# Tracing a minibinder interface on glycine cleavage system H protein

A phenylalanine on a β-strand, with valines and acidic side chains nearby, marks the binding site on the target, glycine cleavage system H protein from Chlorobium phaeobacteroides. All structures and outcomes here are computed, so every effect on binding is a prediction.

Target sequence: MNFPDDLRYTSDHEWVKVLDDGKVRVGITDFAQSELGDIVFVETKPVGTVLKQQDIFGTVEAVKTVADLFAPVTGKINAVNDALDAAEIVNSSPYDEGWMIEIIVDDPEQVNALMTVQEYKKTVGE

Starting binder, 85 residues: MRVRPAPSRTPLNKVIQLIYDVFEASERGGEPDEETAFNALRIVKEAARREGDERFYRTVLRFIDRYRDRNPYAEIFYEELRKLR

Computed backbone of the complex, before any changes:
């Protein structure tokens, strides 16, 4: 499995990529997509939604199961990935093409408090 | 993400599961008989008529499209559903 070392992670298997101007991108890890199996669709709350850390921002429906997605940080949804209509990109490219939402972050310390790749690997037994 | 304790039972998810079961049997070499595949197609077509919206067709056709070049039932399912759209 692949776990990029330039990302931050949650115990709920979301990844966070720091962008410019106080923004982050969010998706699910390679571990999470492998546990879900074939993903059929992804649904997120719309641009402009205000999220608190741990709020549900969307759902993933896979063939065999459904999962809720949790906001890694407090902020406002700035963008939703239009390519998610082709939901299989979350399986094939979870860290690149398969990003889900972009958040304008209220509190940068929440980002700094997320797990490093080393901490996340221990959580998933790698 | 956290998996829900009881999976969603939406009509869309039920249709996807039914199609998946037919395609997986074919790909694993344990093929469902032709009657089983066409019974599944009949059920899917009835659900498509009842659900009828663009999201349903887009989602189901995109899912089937993943299998069209390697599964003979996928092409049949795709064409039959496209005609209903």
């Amino acid at each position: 499995m692949n776990f990029p070392d330039d990302l931050r992670y949650t115990s709920d298997h979301e990844w966070v990529k720091v962008l410019d101007d106080g923004k982050v991108r969010v998706g699910i890890t390679d571990f999470a997509q492998s546990e879900l199996g074939d993903i059929v669709f992804v649904e997120t709350k719309p641009v402009g939604t205000v999220l608190k850390q741990q709020d549900i921002f969307g759902t993933v429906e896979a063939v065999k199961t459904v999962a809720d997605l949790f906001a890694p940080v407090t902020g406002k949804i700035n963008a939703v990935n239009d390519a998610l209509d082709a939901a299989e990109i979350v399986n094939s490219s979870p860290y690149d093409e398969g990003w889900m939402i972009e958040i304008i972050v209220d509190d940068p310390e929440q980002v700094n408090a997320l797990m490093t790749v080393q901490e996340y690997k221990k959580t998933v037994g790698e | 993400m956290r998996v829900r304790p009881a999976p969603s039972r939406t009509p869309l998810n039920k249709v996807i599961q039914l199609i998946y079961d037919v395609f997986e049997a074919s790909e694993r070499g344990g093929e469902p008989d032709e009657e089983t595949a066409f019974n599944a197609l009949r059920i899917v077509k009835e659900a498509a008529r009842r659900e009828g919206d663009e999201r349903f067709y887009r989602t189901v056709l995109r899912f089937i499209d993943r299998y069209r070049d390697r599964n003979p039932y996928a092409e049949i399912f795709y064409e039959e559903l496209r005609k209903l759209r």

The binder's N-terminal loop forms backbone hydrogen bonds with target Asp12, Val66 and Asp68. Its first and third helices cover that phenylalanine, target Phe41, along with Val40 and Val63. Each step changes the binder and is compared with the working design, the best so far.

## The N-terminal loop and helix faces

Step 1, p.Arg9Trp/p.Gln17Leu, is level with the starting design by the score. Binder Leu17 rests against target Val63, which glutamine only grazes, while neither residue at binder position 9 holds a lasting contact. Binder Leu12 and Asn13 lose their contacts, perhaps offsetting the gain. The changes are dropped.

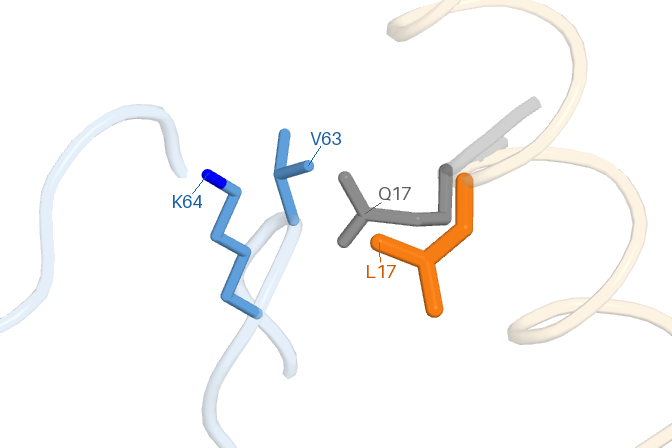
The p.Gln17Leu change beside target Val63 and Lys64, with the old side chain gray, the new one orange and target residues blue. The close-ups each come from a single predicted structure, whose polar contacts are dashed; the text counts only contacts that most of the models share.

Step 2, p.Arg9Trp/p.Asp21Leu/p.Phe56Arg, is inferior by the score and is discarded. None of the replaced residues steadily touches the target, and the variant cannot be placed reliably, so contacts do not explain the decline.

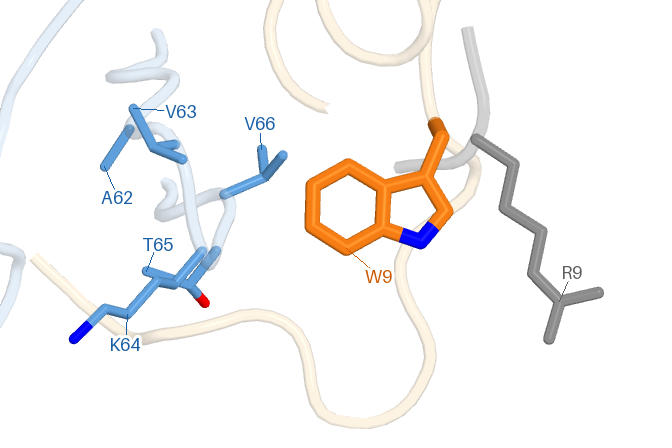
The p.Arg9Trp change with target residues Ala62 through Val66.

In step 3, p.Arg4Glu/p.Ile19Leu/p.Tyr20Arg proves far inferior by the score, and its placement is uncertain. In the working design, which stays, binder Arg4 forms a salt bridge with target Asp68 and binder Tyr20 lies against target Val63. Putting an acid beside the aspartate or a charge against the valine could each be costly.

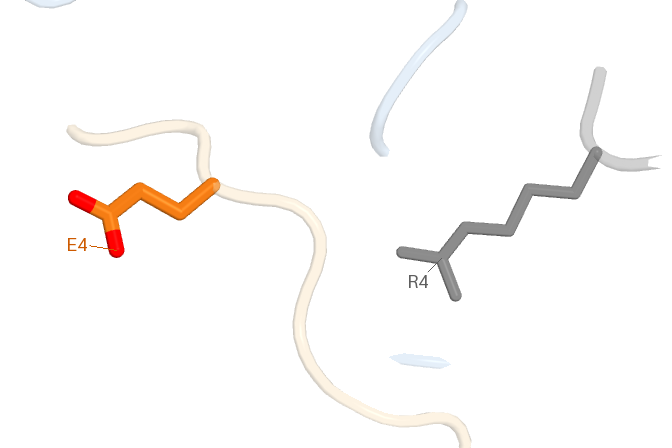
The p.Arg4Glu change, with the old binder overlaid on the new pose and no target residue close enough to draw.

Step 4 applies p.Arg9Trp/p.Phe56Arg, which is inferior by the score and is not kept. Again, residues without steady contacts are replaced and no dependable pose emerges. The cause is unclear, but a decline evidently does not require the p.Asp21Leu change of step 2.

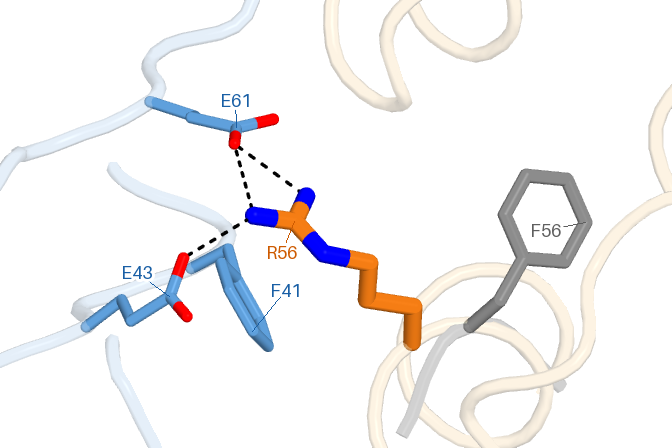
The p.Phe56Arg change near target Phe41, Glu43 and Glu61, with the old binder overlaid on the new pose.

## Around target Asp38, Val63 and Lys64

With p.Ser8Glu/p.Tyr67Phe, step 5 leaves the score about the same. Binder Ser8 and Tyr67 only brush target Val66 and Asp38, respectively, and their replacements make no lasting contact. Such marginal positions seem to contribute little, and the starting design stays.

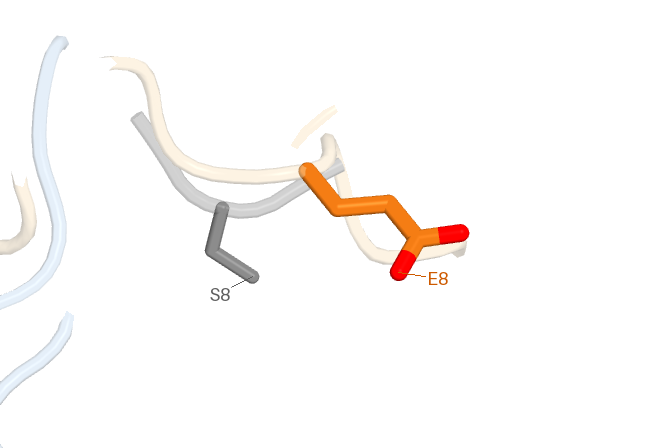
The p.Ser8Glu change, with the old binder overlaid on the new pose and no target residue within drawing range.

Step 6, p.Gln17Leu/p.Tyr20Trp, is comparable by the score. Binder Leu17 sits more fully against target Val63 and Lys64 than glutamine does, and binder Trp20 covers target Val63 as tyrosine does. Either ring appears to suit the valine. Binder Arg66 loses its salt bridge to target Glu88, possibly cancelling the added packing, and neither change is kept.

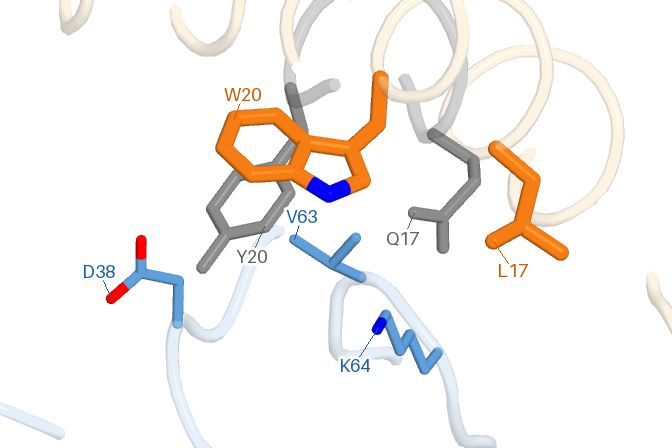
The p.Tyr20Trp and p.Gln17Leu changes with target Asp38, Val63 and Lys64.

Step 7 introduces p.Gln17Leu/p.Arg66Lys and is inferior by the score, so it is set aside. The variant has no reliable pose. In the working design, binder Arg66 reaches both the backbone of target Ile39 and the carboxylate of target Glu88, which lysine's single amino group may struggle to do. Since binder Leu17 is tolerated earlier, lysine is the likelier cause, though it is not tested alone.

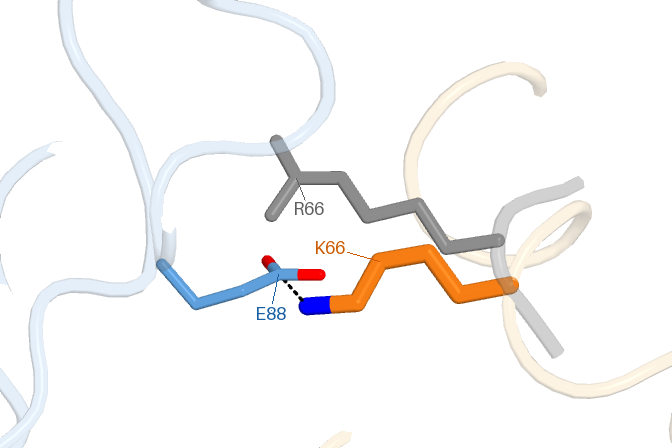
The p.Arg66Lys change near target Glu88, with the old binder overlaid on the new pose.

In step 8, p.Gln17Leu/p.Asn39Glu/p.Ala48Ile is slightly superior by the score and becomes the working design. Here binder Leu17 only skims target Val63 and Lys64, as glutamine does. Binder positions 39 and 48, on the second helix, have no steady target contact before or after. The contacts leave this small gain unexplained.

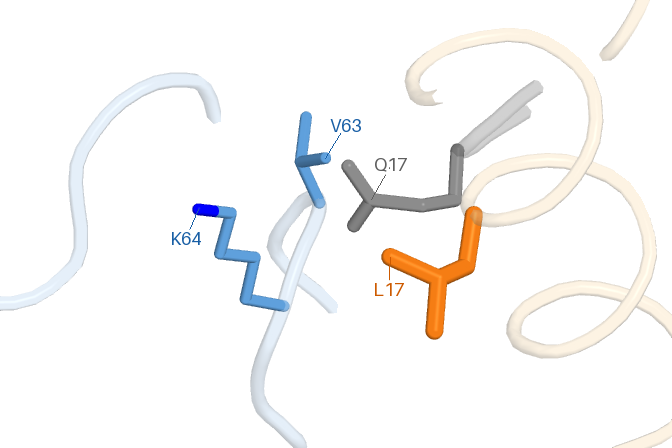
The p.Gln17Leu change next to target Val63 and Lys64.

## Target Phe41 and the Glu61 to Val66 segment

Step 9 applies p.Arg9Trp/p.Phe56Arg, which is superior by the score and is carried forward. Where binder Arg9 hardly reaches target Lys64, the broad tryptophan ring lies across target Lys64, Thr65 and Val66. Binder Arg56, replacing an unengaged phenylalanine on the third helix, leans on target Phe41 and forms a salt bridge with target Glu61. Arginine plausibly suits a spot where an aromatic ring adjoins an acid. The same pair is inferior in step 4, so its value appears to depend on the changes from step 8.

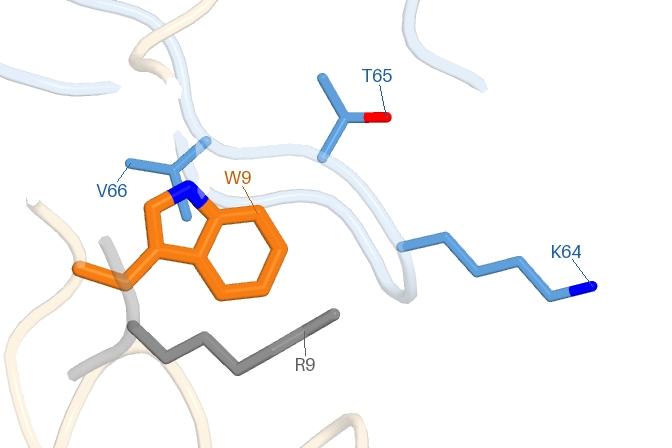
The p.Arg9Trp change with target Lys64, Thr65 and Val66.

Step 10, p.Trp9Arg/p.Leu17Gln, comes out inferior by the score. Binder Arg9 offers a hydrogen bond to the backbone of target Lys64 in place of tryptophan's wide contact, and binder Gln17 loses leucine's packing on that lysine. Reduced nonpolar coverage may explain the result, although the two effects cannot be separated. Binder Trp9 and Leu17 remain.

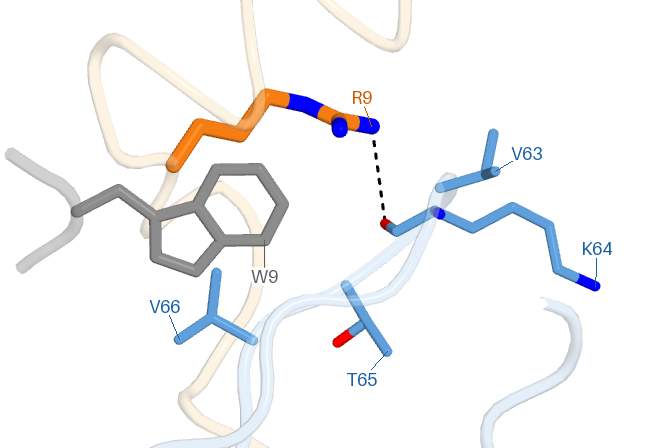
The p.Trp9Arg change with target residues Val63 through Val66.

## The binder's N-terminus and the start of its first helix

For step 11, p.Met1Phe/p.Arg2Met is inferior by the score and is rejected. The backbone hydrogen bonds of both positions survive, but binder Phe1 touches target His13 instead of Ile28. Binder Met2 still meets target Phe70, yet lacks arginine's salt bridge to target Asp12 and hydrogen bond to target Gln54. The lost polar contacts, a poorer fit of the rigid ring, or both may be responsible.

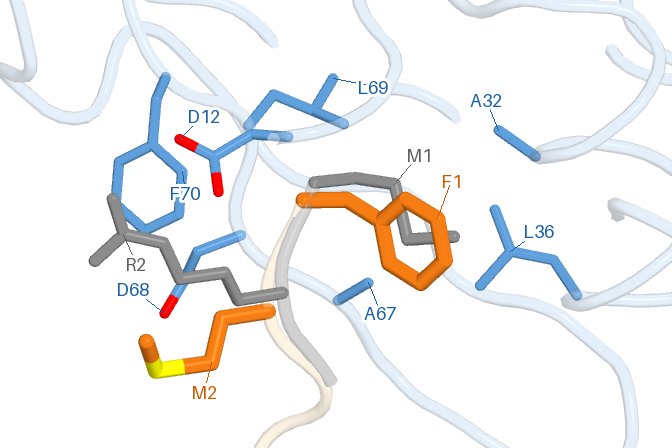
The p.Met1Phe/p.Arg2Met changes among target Asp12, Ala32, Leu36 and Ala67 through Phe70.

Step 12, p.Trp9Arg/p.Asn13Ser/p.Arg56Phe, roughly ties by the score and is not adopted. The packing of binder Trp9 and the contacts of binder Arg56 disappear, while binder Ser13 engages target Glu61 in place of asparagine. New contacts from binder Arg4, Thr10 and Leu12 may compensate. The tryptophan and arginine thus appear dispensable in this setting.

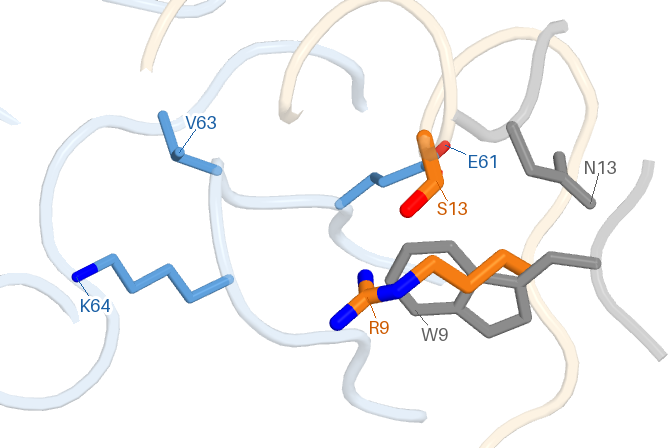
The p.Trp9Arg/p.Asn13Ser changes near target Glu61, Val63 and Lys64, with the old binder overlaid on the new pose.

In step 13, p.Val3Arg/p.Asn13Ser/p.Arg56Phe is inferior by the score, leaving the working design in place. Binder Arg3 trades valine's contact with target Thr65 for a salt bridge and hydrogen bond to target Glu35. Binder Ser13 keeps a hydrogen bond to target Glu61, but binder Phe56 gives up arginine's contacts. This variant differs from step 12 at binder positions 3 and 9, so the decline cannot be assigned to Arg3 alone.

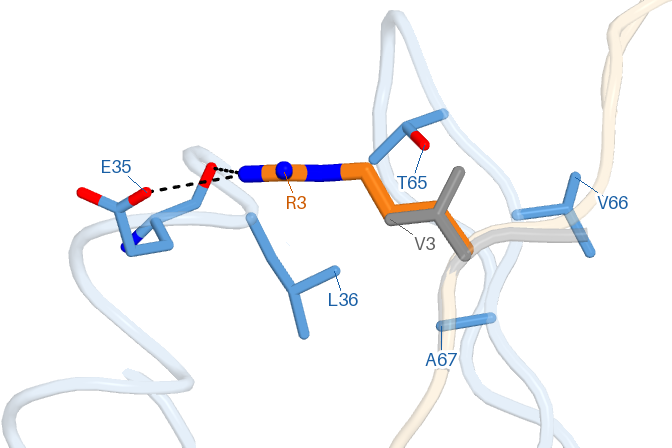
The p.Val3Arg change with target Glu35, Leu36 and Thr65 through Ala67.

Step 14 brings p.Val3Glu/p.Asn13Ala/p.Gly29Asn, which is slightly superior by the score and becomes the working design. Binder Glu3 touches target Thr65 more lightly than valine does, and binder position 29 remains without steady contact. Binder Ala13 cannot keep asparagine's hydrogen bond to target Glu61, but binder Thr10 now makes one. The smaller residue may leave room for threonine, though this exchange does not clearly account for the gain.

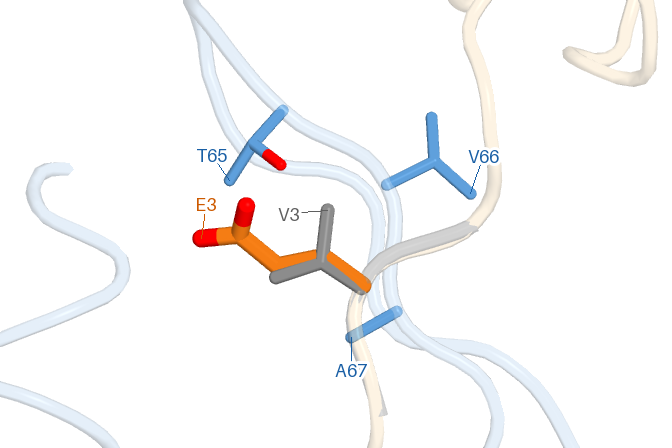
The p.Val3Glu change beside target Thr65, Val66 and Ala67.

## The outer surface and the contact face

Step 15, p.Ala25Glu/p.Pro32Val/p.Leu61Met, is essentially unchanged by the score and is not retained. These binder positions lie in the first helix, a loop and the third helix. None steadily contacts the target in either form, which fits the neutral result.

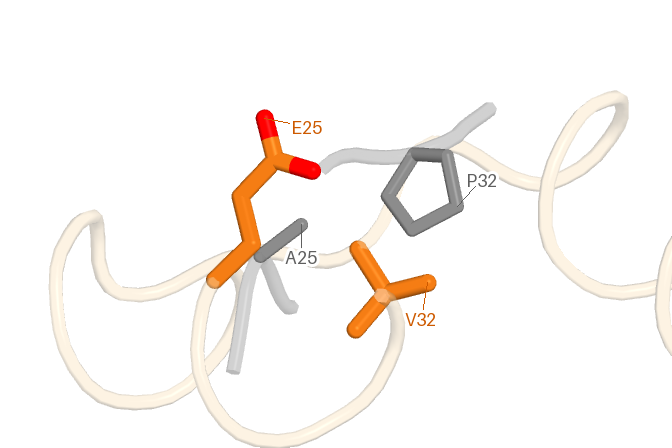
The p.Ala25Glu/p.Pro32Val changes, with no target residue near enough to draw.

With p.Arg2Thr/p.Ile16Met/p.Asp53Tyr, step 16 is far inferior by the score and is discarded. No trustworthy pose results. Threonine is short and uncharged, so it probably cannot reproduce the contacts of binder Arg2 with target Asp12, Gln54 and Phe70. Methionine may also fit target Val40 less well than binder Ile16 does. Any benefit from removing the like-charge pairing of binder Asp53 and target Glu43 is outweighed.

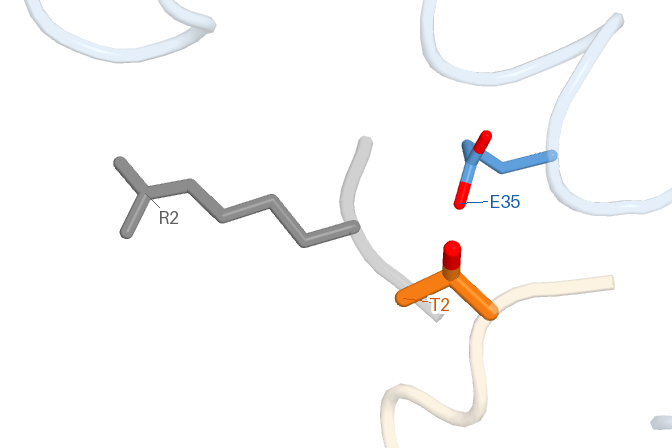
The p.Arg2Thr change near target Glu35, with the old binder overlaid on the new pose.

## The whole interface

The best design comes from step 14 and carries p.Val3Glu/p.Arg9Trp/p.Asn13Ala/p.Gln17Leu/p.Gly29Asn/p.Asn39Glu/p.Ala48Ile/p.Phe56Arg. It is far superior to the start by the score, and its interface is predicted with moderate confidence.

Final sequence: MRERPAPSWTPLAKVILLIYDVFEASERNGEPDEETAFEALRIVKEAIRREGDERRYRTVLRFIDRYRDRNPYAEIFYEELRKLR

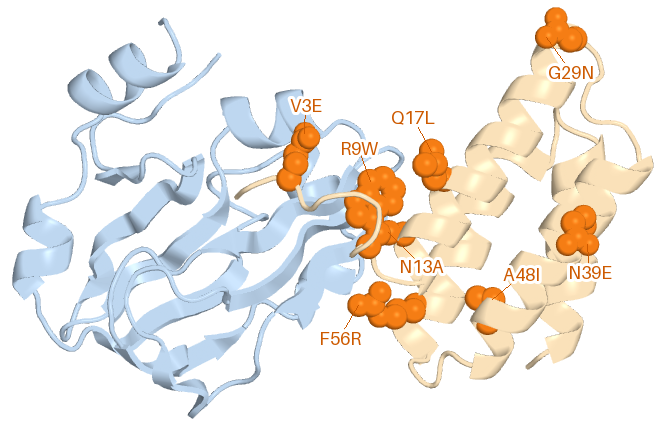
The final complex, with the target pale blue, the binder pale orange and side chains that differ from the start as orange spheres.

The predictions favor a binder whose N-terminal loop pairs with the target backbone. Binder Met1 supplies a flexible nonpolar chain for target Ala32, Leu36 and Ala67, while binder Arg2 and Arg4 supply long positive chains for target Asp12 and Asp68.

They also favor nonpolar coverage of target Val40, Phe41 and Val63 through Val66, provided by binder Trp9, Leu12, Ile16, Leu17, Tyr20, Thr59 and Phe63. Arginines meet the surrounding acids: binder Arg56 pairs with target Glu43 and Glu61, binder Arg55 and Arg58 with target Asp85, and binder Arg66 with target Asp38. The predicted benefit of binder Trp9 and Arg56 is joint and depends on the rest of the sequence.

The predictions argue against replacing binder Arg2, Arg4 or Arg66, or putting a charge at binder position 20, although each warning rests on combined changes. An added contact does not reliably improve predicted binding when others are lost along with it.